The target was cytidylate kinase from Methanosphaerula palustris.

Target sequence: MRITISGPPGSGTTSLSKHLAAEHNLKLISAGEVFRQLAREKGMDLAAFGELAENDPSIDLMIDARQKQIATEQDDIIVEGRLSGRMVEQADLRIWLNAPLTCRVGRIAFRDSVTCEEEAMTLTREREASEAKRYMMYYQIDISDLSSYHLVLNTERWSVGQLGLIVNCAIAAVRD

Starting minibinder sequence: MSLEEAYERVIELIEKKGIDRAFRYIKFYVFYDGSNEETAELYKRVQDYMFERGLEKKARKLLIMMSYFSDEVQREVMRHFLKLARRARR

Predicted complex (target, then binder):
């Protein structure tokens, strides 16, 4: 079983990914583990590879490509990431988590500052726009195009446990 | 590498190479150590440095350029930025 979980900041992708990984005994694929593996393959210690990576934006692309390769070669995995549903074409289940901007900002900025909320909304919009531009520039991917996802779920309406129940139904259907 | 060493490296990069280079270093520090607590602390210290020197626009750019982080890191970094921005307007 190969699952991808993607979504905008504050949509709850990490919480759902951890929940499903624990419930189904799946391995979470992390960029940090990929970075360490690449350093070892190049015969570099982590500090030296880190300095190389800070000067060369192509290292980011190598990390993304390696995550794609690992997802091709391994089974019983969850790949969490903004691009994972677009990069892991052979996934059995591609999931997009969404929530209204106000909900996501509330999760990011805390509820107890009225003047902070408006500024936090502006910053969040700018972060998402900047990210969308970079993904189009680097990968020719429109991240707003959700057509490749099998499930699009609203995380404002559903708890992590309820999302787990919905996804379990989808997993059963894929196996059928 | 210690958090203090990482902080000093980021400050050097901001001053000599620019914010884009510093952001790449912070991203790879995350990958190198893999700690959410250290990543959030590094960002907050860099934000303190920038606000102390009147570099709020650069701090904002660094925040906007964040790649995908864990919910915990995003929350701490955003909250700290907003707190500093509010103080700077007094």

All structures and binding outcomes here were predictions, with no experimental measurements behind them.

## Variant 1

Given Phe28 to Ala and Ile64 to Val, the variant was expected to roughly equal the starting design in binding. Binder Phe28 had nestled against target Phe35, Ala53, Ile59 and Ile63, and Ile64 against target Glu126 and Arg127. No reliable pose emerged to explain why smaller side chains were tolerated, and the starting design remained the current lead.

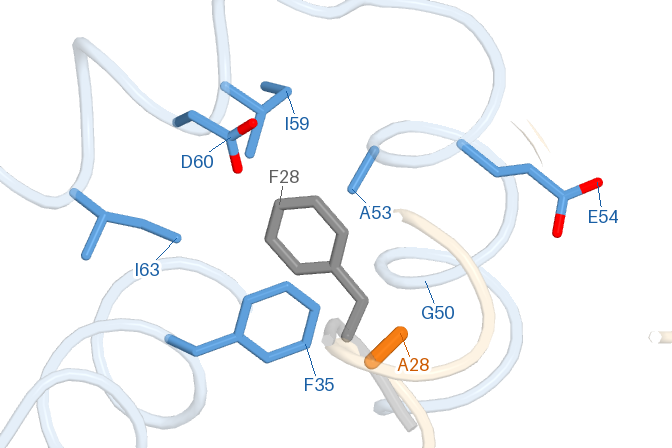
Phe28 to Ala near target Phe35, Ala53 and Ile63, with the old side chain gray, the new one orange and target residues blue. Each close-up shows one of several predicted models, with close polar atoms joined by dashes; some don't hold up in repeat predictions, and the text doesn't count them.

## Variant 2

Phe31 to Asn and Arg60 to Trp probably loosened binding, according to the prediction. Binder Phe31 had covered target Ala31, Gly32, Phe35 and Ile63, while Arg60 had formed a salt bridge with target Glu126. Losing either interaction could have mattered, but the new pose was uncertain.

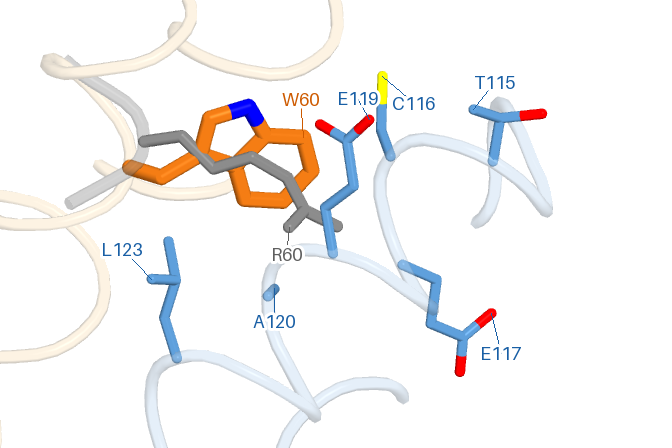
Arg60 to Trp near target Glu119 and Leu123, with the old binder laid onto the new pose.

## Variant 3

Put simply, Tyr32 to Ile and Phe81 to Trp made the modelled binder stick much as before. Ile32 still touched target Phe35 and Leu46, suggesting that this patch did not require a ring. The larger Trp81 reached target Glu119 as well as Leu123. Neither swap was kept.

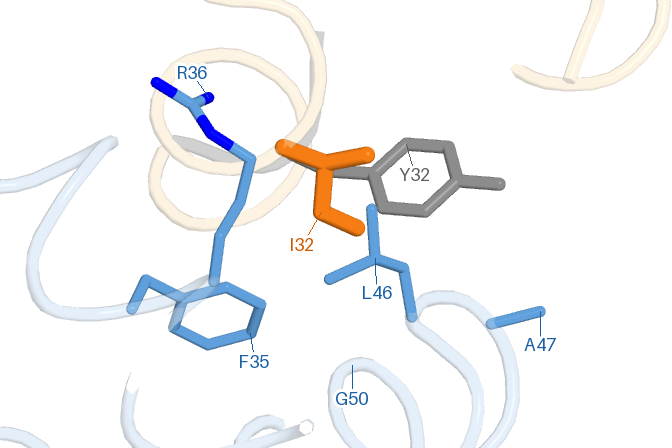
Tyr32 to Ile beside target Phe35, Arg36 and Leu46.

## Variant 4

In this model, Phe31 to His and Leu63 to Trp appeared to leave binding no better or worse. His31 retained the backbone hydrogen bond to target Arg36 but lost target Phe35 and Ile63. Trp63 extended its contacts from target Leu123 to Thr124 and Arg127, perhaps offsetting that loss. The current lead stood.

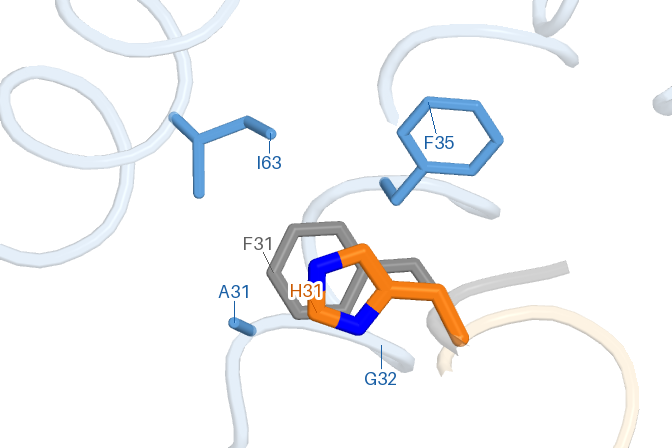
Phe31 to His beside target Ala31, Gly32, Phe35 and Ile63.

## Variant 5

With Tyr25 to Phe, Phe28 to Leu and Met66 to Leu, the variant was expected to bind about as well as the current lead. The swaps removed a hydroxyl near target Glu54, a ring against target Phe35 and a sulfur near target Arg127. The pose was too uncertain to interpret, and none was retained.

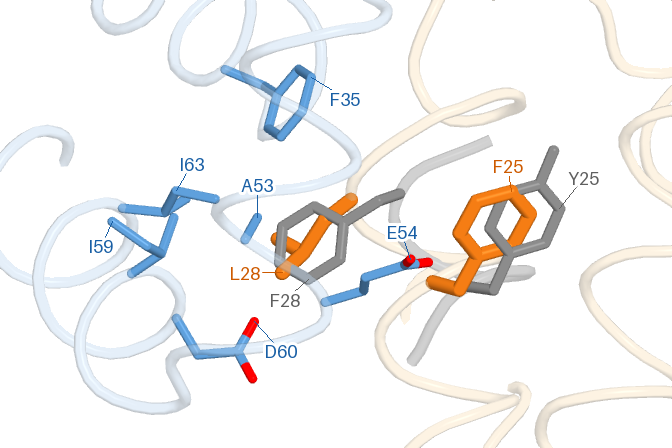
Phe28 to Leu and Tyr25 to Phe near target Phe35, Ala53 and Glu54.

## Variant 6

Tyr25 to Phe, Phe28 to Ala and Arg87 to Glu probably left binding about as tight, by the prediction. Phe25 only grazed target Glu54, Ala28 touched only target Phe35, and position 87 made no lasting contact either way. New packing elsewhere, including binder Met1 against target Leu46, may have compensated. The current lead was unchanged.

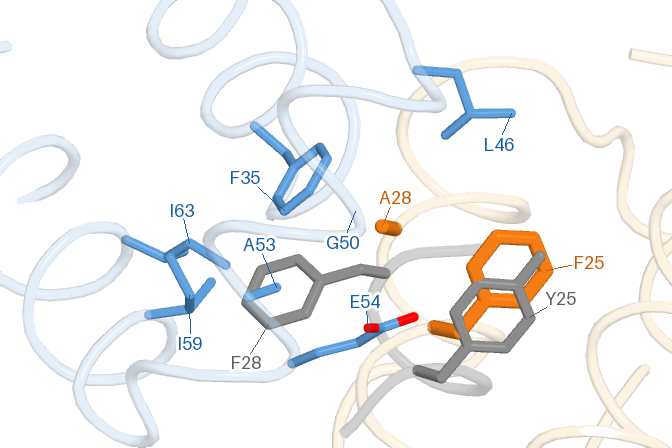
Phe28 to Ala and Tyr25 to Phe near target Phe35, Leu46 and Glu54.

## Variant 7

In short, Arg60 to His, Met66 to Trp and Arg75 to Phe made the modelled binder stick less tightly. Binder Arg75 had donated a hydrogen bond to the backbone of target Arg107, which a phenyl ring cannot do. Replacing Arg60 again accompanied a decline, hinting that its salt bridge mattered, although no dependable pose or single swap confirmed this.

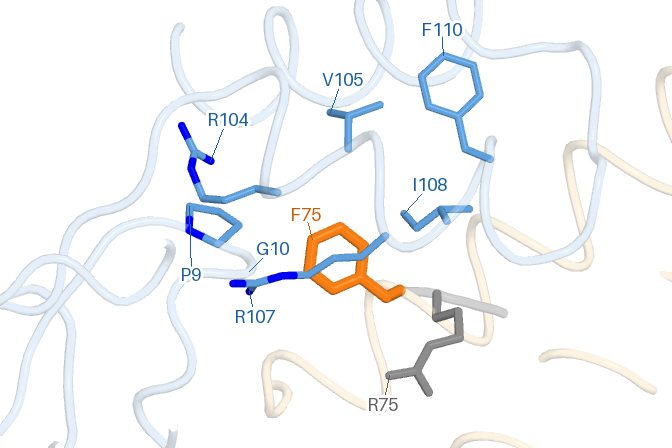
Arg75 to Phe near target Arg107, Ile108 and Phe110.

## Variant 8

In this model, Tyr25 to Arg, Met66 to Glu and Leu82 to Phe appeared to leave the design far better at binding. Binder Leu82 had touched target Glu119 and Ala120, whereas the broader Phe82 also reached Val114, Thr115 and Leu123, plausibly burying more nonpolar surface. Arg25 added a salt bridge to target Glu54, and Glu66 made a backbone hydrogen bond to target Arg127. The credit could not be divided among the swaps, and all three entered the current lead.

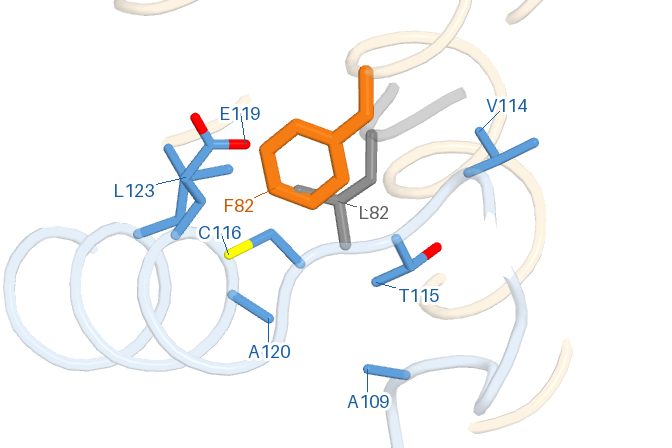
Leu82 to Phe among target Val114, Thr115, Glu119, Ala120 and Leu123.

## Variant 9

Given Ser70 to Asp, Gln74 to Glu and Phe82 to Leu, the variant was expected to fall short of the current lead in binding. Asp70 and Glu74 formed salt bridges with target Lys18 and Arg127, respectively. Leu82 picked up target Ala109 and Cys116 but gave up Val114, Thr115 and Leu123, a loss that may have outweighed the new charge pairs.

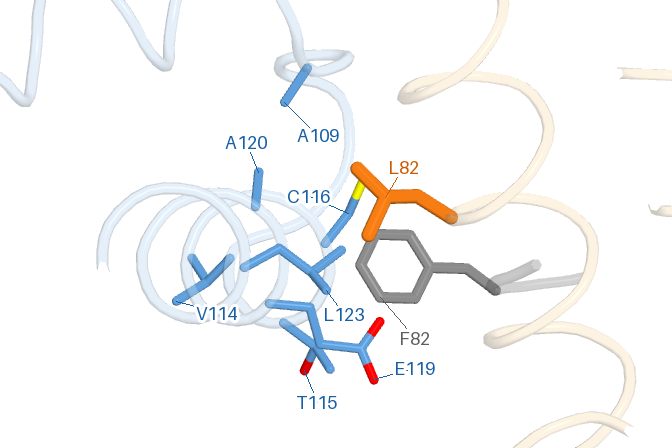
Phe82 to Leu near target Val114, Glu119 and Leu123.

## Variant 10

Ser70 to Asp, Gln74 to Glu and Ala85 to Arg probably left computed binding about as tight, and were not kept. Both acidic residues paired as in the previous variant, and Arg85 bridged to target Glu119. Such pairs often barely repay the cost of shedding water. Since Phe82 remained here, its removal seemed the likelier cause of the previous decline, though Arg85 clouded the comparison.

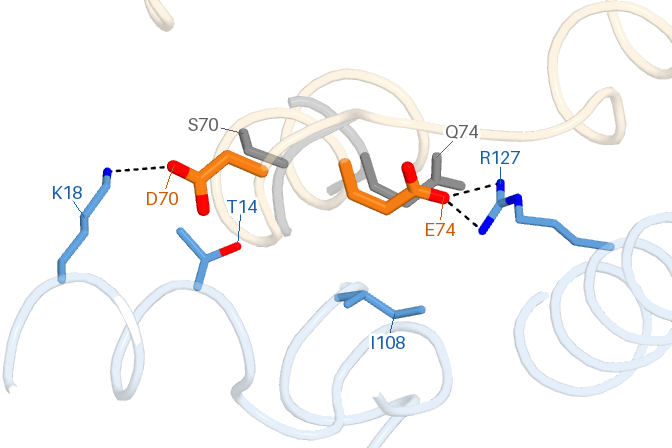
Gln74 to Glu and Ser70 to Asp near target Lys18, Ile108 and Arg127.

## Variant 11

Put simply, Glu76 to Tyr made the modelled binder stick slightly more tightly. Both side chains lay against target Phe110, but an aromatic ring presumably suited that nonpolar neighbour better than a carboxylate did. The swap, tested alone, joined the current lead.

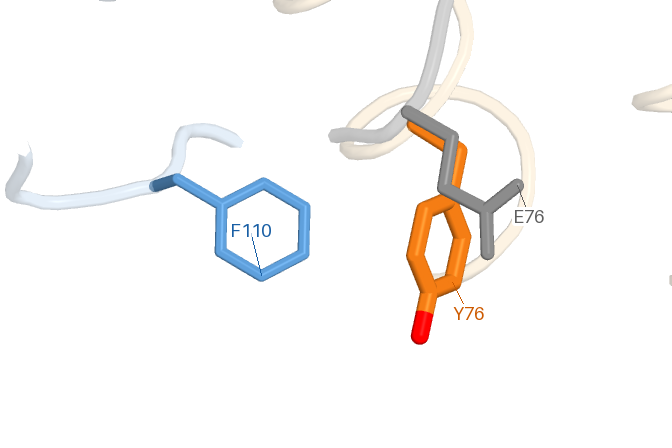
Glu76 to Tyr beside target Phe110.

## Variant 12

In this model, Ile64 to Val and Ala85 to Arg appeared neither to help nor to harm binding. The shorter Val64 kept target Glu126 and Arg127 but lost Leu123. Arg85 again paired with target Glu119 in a variant with no net gain, and both swaps were set aside.

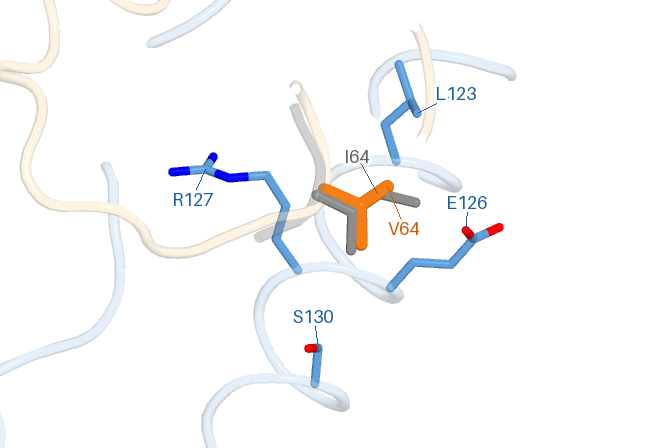
Ile64 to Val near target Leu123, Glu126 and Arg127.

## Variant 13

Given Phe28 to Gly, Ser67 to Pro and Phe82 to Leu, binding was expected to fall far short of the current lead's. The pose shifted. Gly28 lost target Phe35 and Ala53, Pro67 lost the hydrogen bond to target Arg134, and Leu82 again missed target Val114 and Thr115. Because alanine had been tolerated at position 28, the missing ring there seemed an incomplete explanation. Glycine may also have destabilized the helix, or proline constrained the loop.

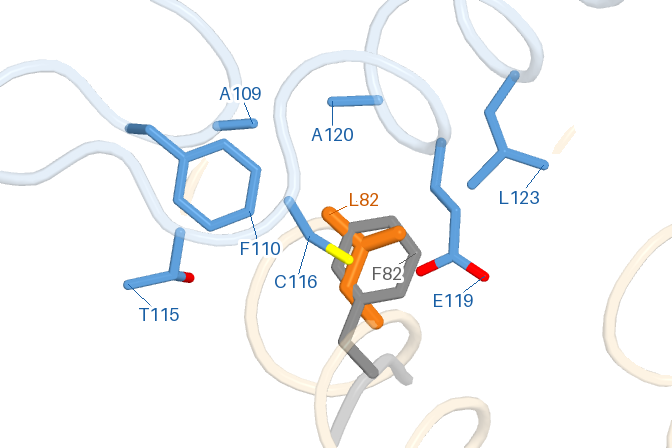
Phe82 to Leu near target Phe110, Glu119, Ala120 and Leu123.

## Variant 14

Arg25 to Phe and Tyr32 to Arg probably tightened binding slightly, according to the prediction. Phe25 still rested on target Glu54, suggesting that the salt bridge there was dispensable. Arg32 lay against target Phe35 and Leu46, presumably through its hydrocarbon stem, while binder Phe31 regained contacts with target Gly32 and Arg36. Neither swap could be credited alone, and both were carried forward.

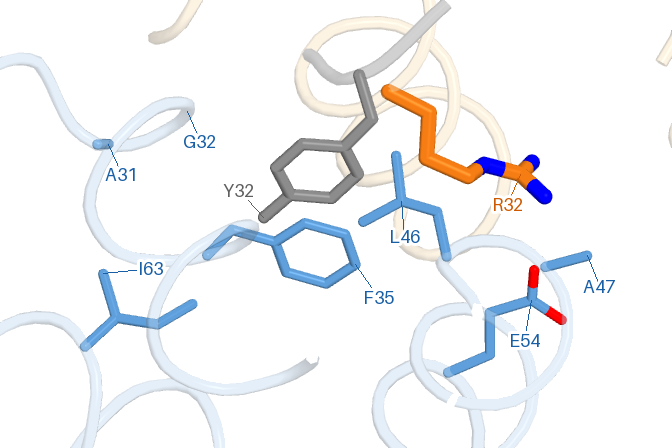
Tyr32 to Arg near target Gly32, Phe35 and Leu46.

## The resulting design

Variant 14 was the best overall, predicted to bind far better than the start, with moderate confidence in its interface. Its net swaps were Tyr25 to Phe, Tyr32 to Arg, Met66 to Glu, Glu76 to Tyr and Leu82 to Phe.

Final sequence: MSLEEAYERVIELIEKKGIDRAFRFIKFYVFRDGSNEETAELYKRVQDYMFERGLEKKARKLLIMESYFSDEVQRYVMRHFFKLARRARR

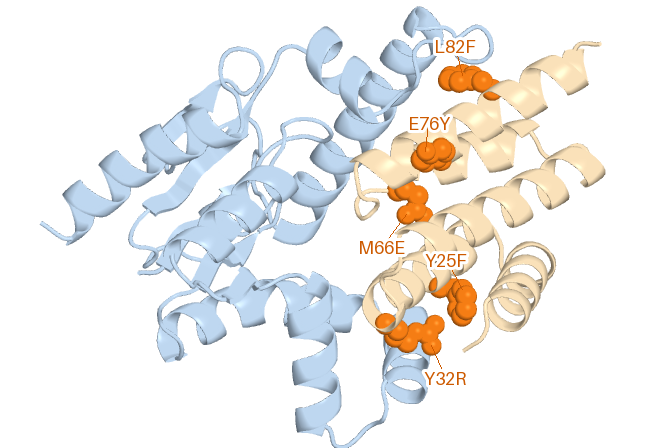
The final complex, with the target pale blue, the binder pale orange and side chains that differ from the start as orange spheres.

On the binder's fifth helix, the predictions favored aromatic side chains: Phe82 across target Val114, Ala120 and Leu123, and, more modestly, Tyr76 against target Phe110. On the fourth helix, they appeared to favor keeping Arg60 opposite target Glu126. On the second, binder positions 28, 31 and 32 covered the patch around target Phe35 and accepted varied side chains with some nonpolar surface, while position 25 needed no positive charge.

Extra salt bridges from binder positions 70, 74 and 85 brought no evident gain. The choices to avoid, each implicated only in combination with other swaps, were chiefly leucine in place of Phe82 and loss of Arg60, with less evidence against Gly28, Asn31, Trp66, Pro67 and Phe75.